Minibinder replacements against 2,3-dihydro-2,3-dihydroxybenzoate dehydrogenase, one candidate at a time

The target is 2,3-dihydro-2,3-dihydroxybenzoate dehydrogenase from Betaproteobacteria, possibly one domain of it.

Target sequence: MVGLDFTGQCVWVTGAAQGIGQEVARRFVEAGARVIALDLKFNSPAARGGVLRELPLDIRDANAVAALCRRLAEEDALPDVLVNAAGVLRLGAFDALSIDDWQQCLAVNVSGPFYLLRALMPHFKARRAGAIVNVASNAATCRA
Starting binder, 93 residues and the first reference: SMRKLSFEELERAAKRVIDDPGNQDKNLDALLASMQSVLQNAPSEEIVFRLNEVAGVIKKILMKRLRGEKPTEEDRRELERALEEVRRAVEAA

The two are predicted to dock like this:
Amino acid sequence: MVGLDFTGQCVWVTGAAQGIGQEVARRFVEAGARVIALDLKFNSPAARGGVLRELPLDIRDANAVAALCRRLAEEDALPDVLVNAAGVLRLGAFDALSIDDWQQCLAVNVSGPFYLLRALMPHFKARRAGAIVNVASNAATCRA
Amino acid sequence: SMRKLSFEELERAAKRVIDDPGNQDKNLDALLASMQSVLQNAPSEEIVFRLNEVAGVIKKILMKRLRGEKPTEEDRRELERALEEVRRAVEAA
Repeated sequence: MVGLDFTGQCVWVTGAAQGIGQEVARRFVEAGARVIALDLKFNSPAARGGVLRELPLDIRDANAVAALCRRLAEEDALPDVLVNAAGVLRLGAFDALSIDDWQQCLAVNVSGPFYLLRALMPHFKARRAGAIVNVASNAATCRA
Repeated sequence: SMRKLSFEELERAAKRVIDDPGNQDKNLDALLASMQSVLQNAPSEEIVFRLNEVAGVIKKILMKRLRGEKPTEEDRRELERALEEVRRAVEAA
């Protein structure tokens, strides 16, 4: 087993209620990280004092992103690693999407990561550390 | 025509994202709205593909700027080429 040890690290994963994001969040928990899972909705976002916290966030909403980042800064829960996994599976063929659904996918894939990084870049710079991982969001998949 | 007008709005919105970074939230909202308008006025798989390419170039430039890297003239030319492809696809529809 490759020694993936994230003990003592805080990891944020967007799109974490399902799919690839959920799996990534689970694997970081198994690697010893404290994980903040972010998505529009979770079935049971009960208060959790453990290593996995599920927090609702619409990353298309710049004010909501900024507010969550300020709150989590106060809790010393800003990330060492940010994983952008939101929107990966929703860029399907044109005839499978409405135009409104397509525009929302662009917001998730462009605006969301931008708002998150803008809010977090001062933290990463102050620590002189941090990693951003982008799960492949495939614009060419929208064409297929 | 509405197709031509919607493309011209897209072009202006894309350039604002590059040229007016002090208003990025507003500029991104305008960009996304303009892309939707282009597709509403000229729906096709080719236009979806070309709009996604513009979005990808803009995302790259935005992320470079957040990392402290300035957009280069090559970044601007890449955006202009991507926009030209949308224009051609709109005219062919």

Structures and binding outcomes alike were computed, not measured: each verdict rests on how the interface scored in a predicted structure.

1. The first candidate carried one replacement, L62M, in binder helix 3. It was predicted to bind much more weakly, so the reference kept Leu62. In the reference, Leu62 packed against the target's Phe114. With Met62 the model settled on no trustworthy placement, so there were no new contacts to compare. Methionine is also greasy but more flexible, and perhaps it filled the space beside Phe114 less well.

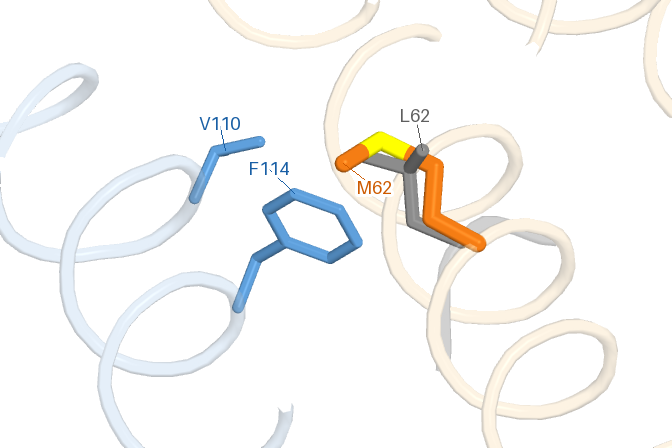
L62M in close-up, with the old side chain gray, the new one orange, and the target's Val110 and Phe114 blue. Only one of the repeated predictions is pictured each time, with dashes for its possible hydrogen bonds; the text follows the consensus of the predictions, so the two can differ.

2. L28I, in binder helix 2, was next. Predicted affinity increased, and Ile28 was carried forward. Leu28 had packed on the target's Ser111, Phe114 and Tyr115, while Ile28 kept only Phe114. Elsewhere, binder Leu32 lost its packing on Gln103 and binder Lys59 its packing on Val110. The contact list shrank, so it does not explain the gain.

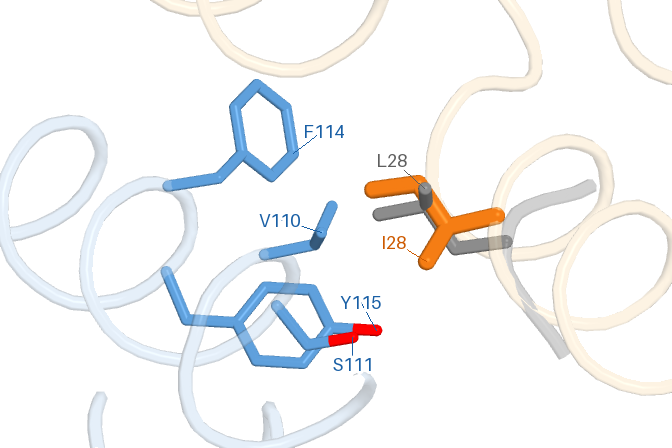
L28I in close-up, with the target's Val110, Ser111, Phe114 and Tyr115.

3. This candidate combined R3K in helix 1 with V48M, N52S and R67M in helix 3. The model rated it more likely to bind, and all four replacements joined the reference. Val48 had packed on the target's Trp102; Met48 reached both Phe94 and Trp102. Ser52 kept the hydrogen bond that Asn52 had made to Trp102. Arg67 had only grazed Met121, whereas Met67 packed against it. Residue 3 had no steady target contact in either version. The longer, greasy Met48 and the uncharged Met67 plausibly suited these hydrophobic neighbors, but the four changes were not separated.

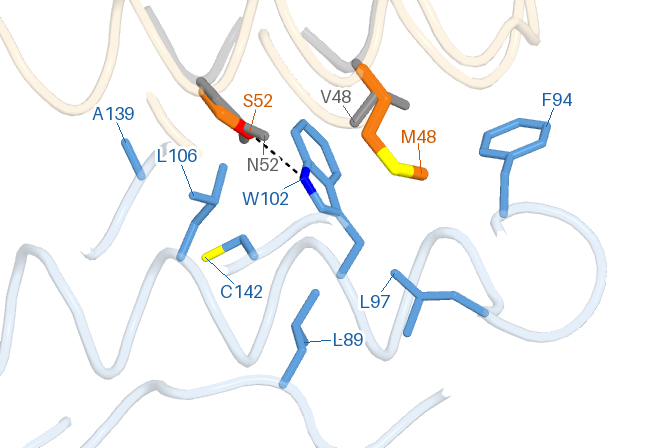
N52S and V48M in close-up, with the target's Leu89, Phe94, Leu97, Trp102, Leu106, Ala139 and Cys142.

4. D25E, in helix 2, was tried alone. It was predicted to bind worse, and Asp25 stayed. Both acids formed a salt bridge with the target's Arg118, and Glu25 also packed on Tyr115. Meanwhile, binder Met67 lost its contact with Met121. Since the charge was the same, the extra length of glutamate may have been what fit less well.

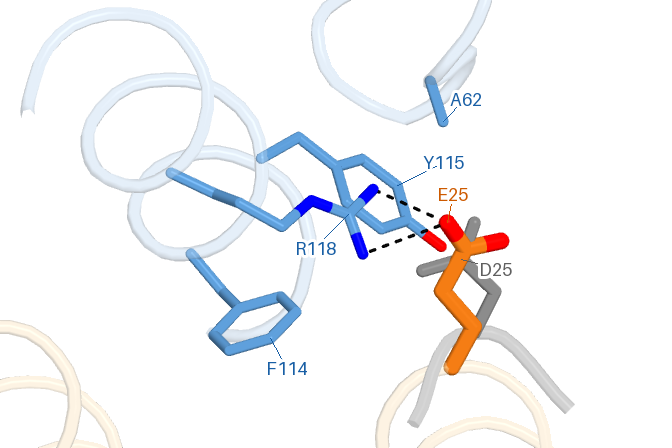
D25E in close-up, with the target's Ala62, Phe114, Tyr115 and Arg118.

5. Four replacements came together here: D29K in helix 2, S44V in a loop, and E45L and L66V in helix 3. Predicted affinity decreased sharply, and none was kept. Asp29 and Ser44 had only brushed the target's Tyr115 and Phe94, and their replacements touched nothing steadily. Leu45 held Phe94 and added Asp95. Val66 kept Phe114, Leu117 and Arg118 and added Met121. Binder Phe49 gained Leu91 and Phe94, but binder Met35 lost Trp102. With more contacts gained than lost, the list does not account for so large a drop.

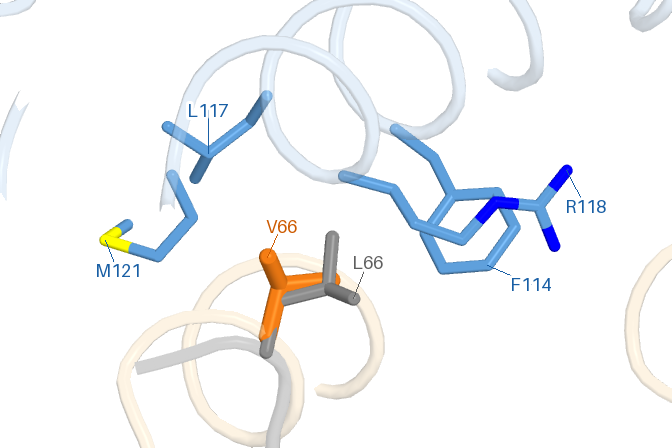
L66V in close-up, with the target's Phe114, Leu117, Arg118 and Met121.

6. M48L, S52V, A55W and M67L all fell in helix 3. Together they were predicted to diminish binding strongly, and the reference was unchanged. There, Met48 packed on the target's Phe94 and Trp102, Ser52 hydrogen-bonded to Trp102, Ala55 packed on Leu106, and Met67 on Met121. The candidate had no reliable predicted placement, so its own contacts are unknown. One possible contributor is Val52, whose side chain cannot form a hydrogen bond.

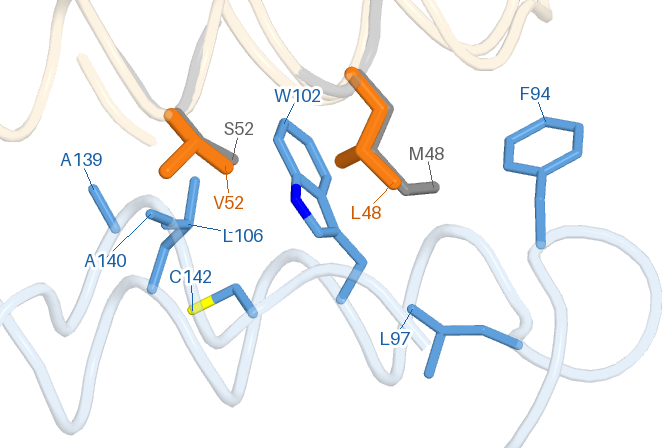
M48L and S52V in close-up, laid onto the reference's pose, with the target's Phe94, Leu97, Trp102, Leu106, Ala139, Ala140 and Cys142.

7. D25I returned to helix 2 as a single replacement. By the model it was far less likely to bind, so Asp25 remained. The salt bridge to the target's Arg118 disappeared, although Ile25 packed on both Tyr115 and Arg118. The likely reason is the lost negative charge, which greasy contact did not make up for.

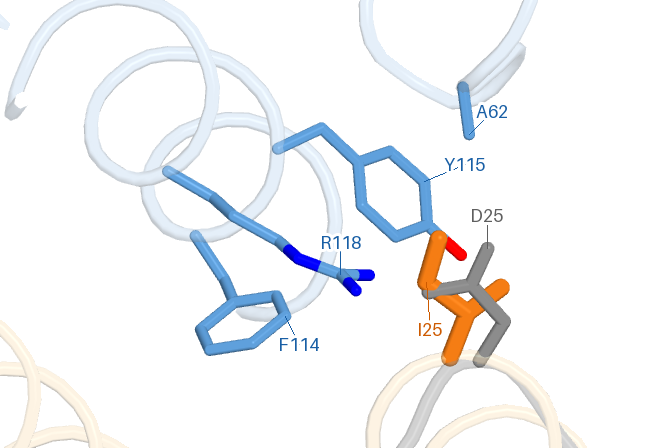
D25I in close-up, with the target's Ala62, Phe114, Tyr115 and Arg118.

8. The next candidate joined D29E and L39F in helix 2 to L51A and L62Y in helix 3. It was predicted to bind far worse, and the reference stood. In that reference, Leu39 packed on the target's Ile99 and Trp102, Leu51 on Trp102, and Leu62 on Phe114, while Asp29 merely grazed Tyr115. The model could not place this variant with confidence. Cutting Leu51 down to alanine may have left too little side chain beside Trp102, though any of the four could be at fault.

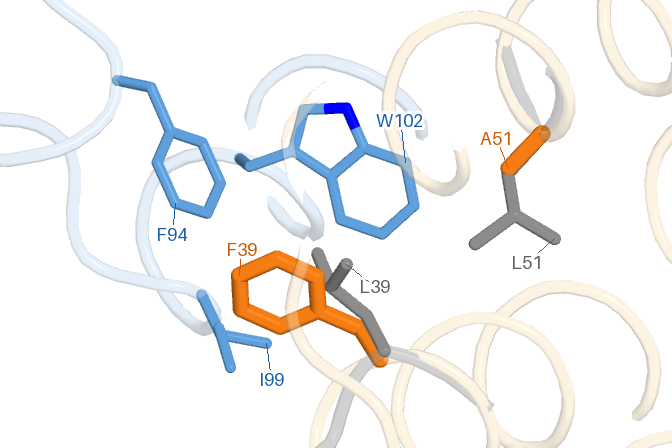
L39F and L51A in close-up, laid onto the reference's pose, with the target's Phe94, Ile99 and Trp102.

9. I28M, L32E, L39E and Q40M were all in helix 2. The set was predicted to bind much more weakly and was dropped. Ile28 had packed on the target's Phe114, Leu32 on Leu106 and Ala107, Leu39 on Ile99 and Trp102, and Gln40 on Ile99. The backbone of Leu32 also hydrogen-bonded to Gln103. No dependable pose emerged for the variant. Two new negative charges among mostly hydrophobic target residues are a plausible cause.

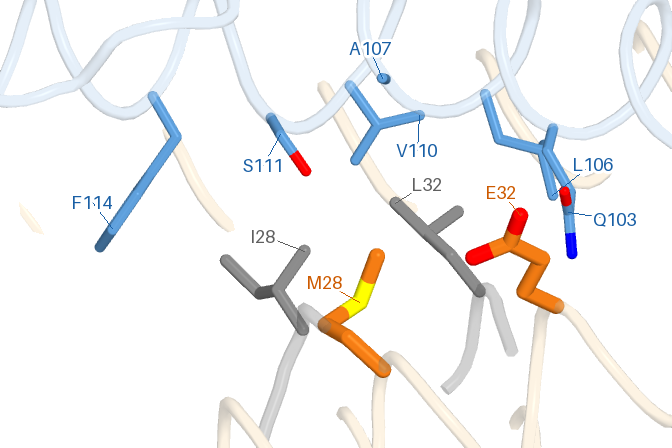
L32E and I28M in close-up, with the target's Gln103, Leu106, Ala107, Val110, Ser111 and Phe114.

10. I28L put the starting residue back at position 28, with the other accepted replacements still in place. Predicted affinity stayed about the same, and Ile28 was retained. Either side chain packed on the target's Phe114, and with Leu28 the binder's Lys59 packed on Val110 again. The two are greasy and equal in size, which fits so small a difference.

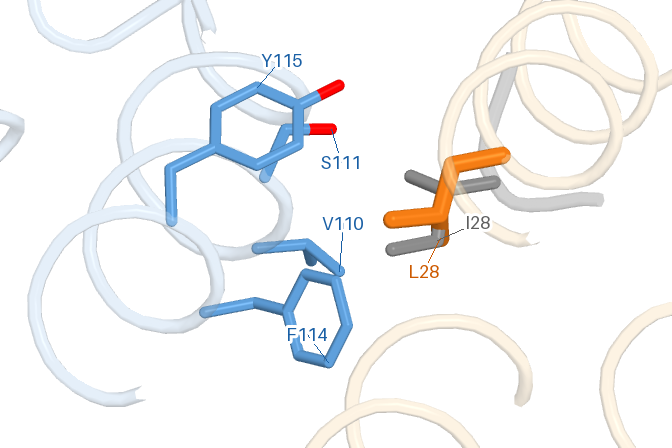
I28L in close-up, with the target's Val110, Ser111, Phe114 and Tyr115.

11. S52N likewise restored a starting residue, this time in helix 3. The model saw essentially no change in binding, and Ser52 stayed. Both side chains are polar, and both hydrogen-bonded to the target's Trp102. Binder Ala55 lost its packing on Leu106, apparently at little cost.

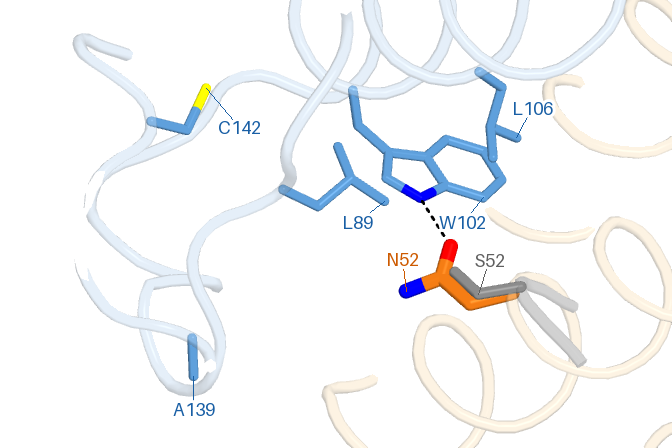
S52N in close-up, with the target's Leu89, Trp102, Leu106, Ala139 and Cys142.

12. Here L39R in helix 2 and P43I in a loop accompanied M48W and S52M in helix 3. A large decrease in predicted affinity followed, and the reference did not move. Arg39 packed on the target's Trp102 and Gln103 but no longer on Ile99. Ile43 lost a slight touch on Phe94. Trp48 kept Phe94 and Trp102 and added Leu97. Met52 packed on Cys105 and Leu106, without the hydrogen bond to Trp102. Binder Met35 gained Leu106, while Gln40 lost Ile99, Ala55 lost Leu106, and Lys59 lost its hydrogen bond to the backbone of Asn109. Losing polar contacts at positions 52 and 59 may have outweighed the added packing.

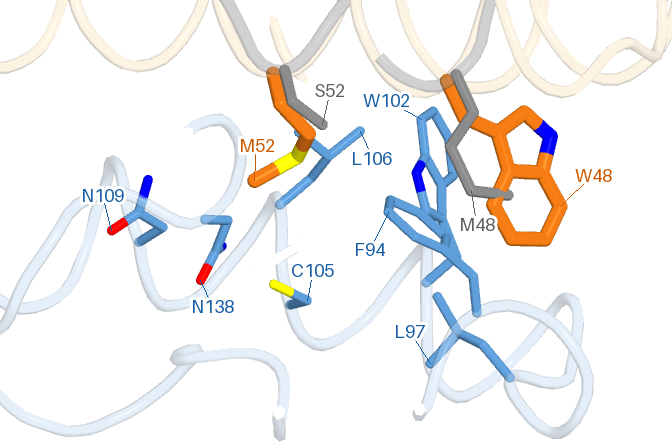
S52M and M48W in close-up, with the target's Phe94, Leu97, Trp102, Cys105, Leu106, Asn109 and Asn138.

13. D25Q, A33Q and Q40M in helix 2 were combined with S44Y in the neighboring loop. This candidate was predicted to bind far more weakly, and nothing was carried over. Asp25 had its salt bridge with the target's Arg118, and Gln40 packed on Ile99; Ala33 and Ser44 only skimmed Gln103 and Phe94. The variant's placement was too uncertain to read. Gln25 is polar but uncharged, so it could not replace the salt bridge, which may be part of the answer.

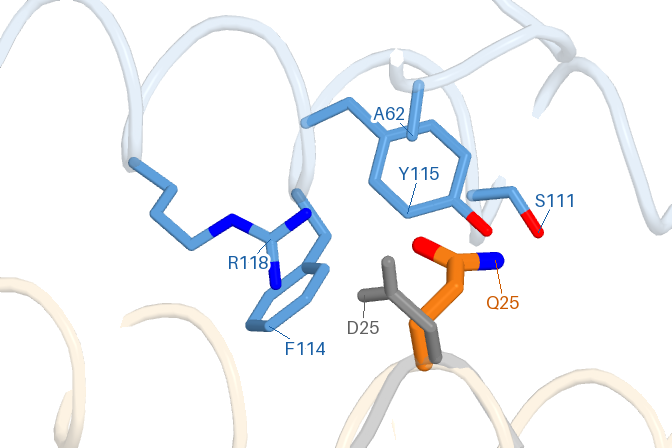
D25Q in close-up, laid onto the reference's pose, with the target's Ala62, Ser111, Phe114, Tyr115 and Arg118.

14. L32F, M35F and L39K changed helix 2, and S44E the loop after it. The combination was predicted to diminish binding greatly, leaving the reference intact. Its Leu32 packed on the target's Leu106 and Ala107, Met35 on Trp102, and Leu39 on Ile99 and Trp102; Ser44 was a marginal contact to Phe94. Again the model gave no pose worth interpreting. Lysine's charge would probably sit poorly beside Ile99 and Trp102, but the two bulky phenylalanines came with it.

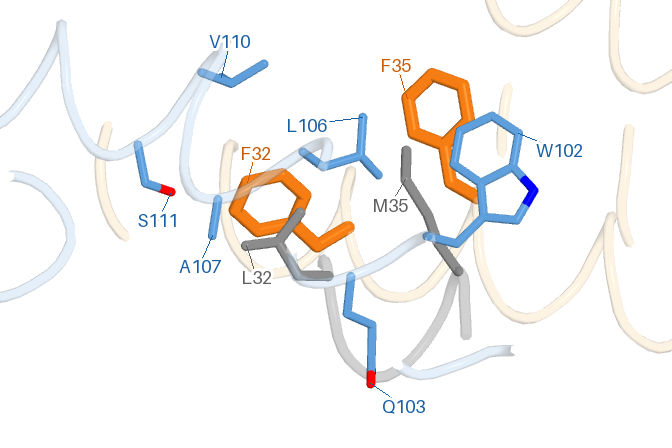
L32F and M35F in close-up, with the target's Trp102, Gln103, Leu106, Ala107, Val110 and Ser111.

15. Q24L, Q36S and L39I in helix 2 arrived with S52Y in helix 3. By the model, binding became much less likely, so all four were left out. Leu24 still packed on the target's Phe114, and Ile39 on Ile99 and Trp102. Ser36 kept its packing on Gln103 and added a hydrogen bond. Tyr52 gave up the bond to Trp102, bonding instead to the backbone of Leu89 and packing on Leu89 and Phe94. Around them, Met35 traded Trp102 for Leu106, Glu45 gained Asp95, Met48 gained Ile99, Gln40 lost Ile99, and Ala55 lost Leu106. Tyrosine is much larger than serine and may have disturbed its surroundings.

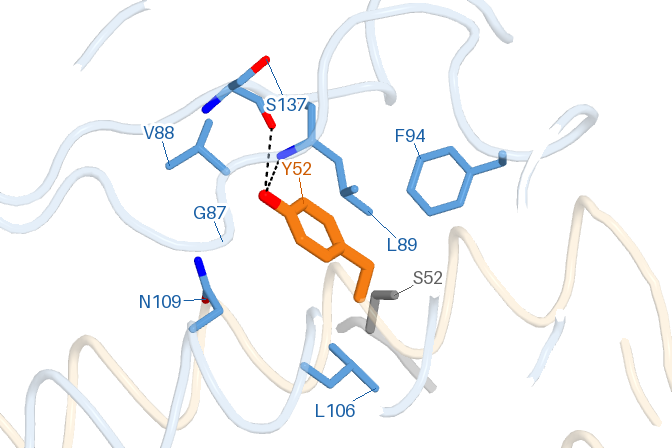
S52Y in close-up, with the target's Gly87, Val88, Leu89, Phe94, Leu106, Asn109 and Ser137.

16. Q24E and M35I in helix 2, P43G in the loop and K59S in helix 3 made up this candidate. It was predicted to bind far worse, and the reference held. The binder also sat differently on the target. Glu24 packed on Met121 rather than Phe114, and Ile35 on Leu106 rather than Trp102, while Gly43 lost a faint contact with Phe94. Lys59 had hydrogen-bonded to the backbone of Asn109 and packed on Asn109 and Pro113; Ser59 only glanced off Leu117 and Asn134. Serine is much shorter than lysine, which may have cost that anchor, though the shifted pose blurs the comparison.

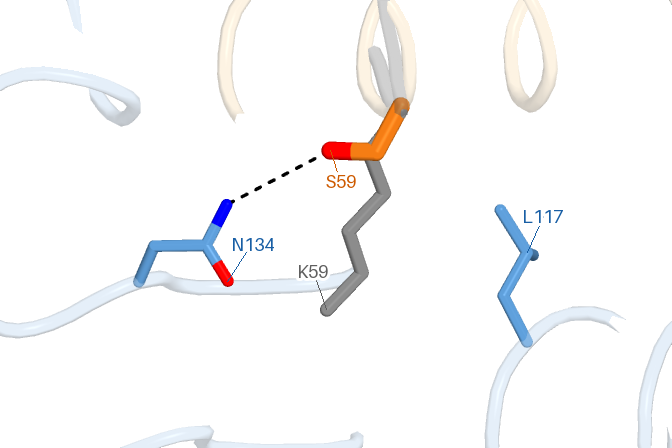
K59S in close-up, with the old binder laid onto the new pose and the target's Leu117 and Asn134 shown.

The overall best was therefore the reference set by the third candidate, carrying R3K, L28I, V48M, N52S and R67M. It was predicted to bind far more tightly than the starting binder.

Final binder: SMKKLSFEELERAAKRVIDDPGNQDKNIDALLASMQSVLQNAPSEEIMFRLSEVAGVIKKILMKRLMGEKPTEEDRRELERALEEVRRAVEAA

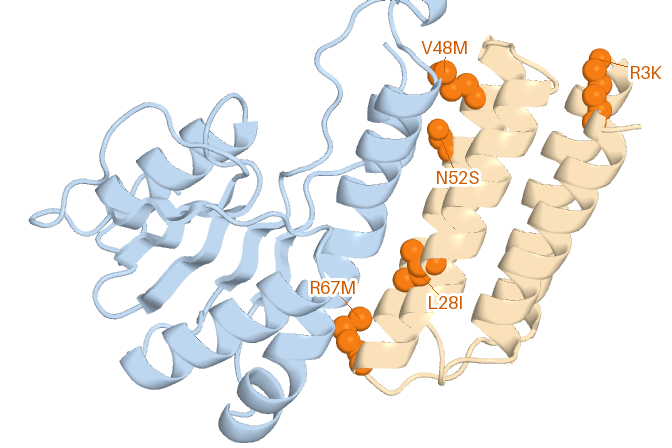
The whole final complex, with the target pale blue, the binder pale orange, and the side chains that differ from the start as orange spheres.

What does this target want from a binder? The clearest predictions come from single replacements. They favor aspartate at position 25, facing Arg118: glutamate was worse, and isoleucine much worse. They favor leucine at 62, against Phe114, over methionine. Position 28 needs a greasy side chain for Phe114, and isoleucine or leucine served about equally in the final background. Position 52 wants a small or medium polar side chain that hydrogen-bonds to Trp102, and serine and asparagine were near equals.

The rest is less certain, because the edits came in groups. The predictions are consistent with leucine at 32 and 39 and methionine at 35 and 48, covering Phe94, Ile99, Trp102, Leu106 and Ala107, with methionine at 67 for Met121 and lysine at 59 for Asn109 and Pro113. Every group that altered position 39 did badly, even the one whose isoleucine kept the same contacts. The predictions advise against removing the charge at 25, and give reason for caution about placing charges at 32 or 39, or greasy or bulky residues at 52. Added contacts alone were a poor guide: several candidates gained some and were still predicted to bind far worse.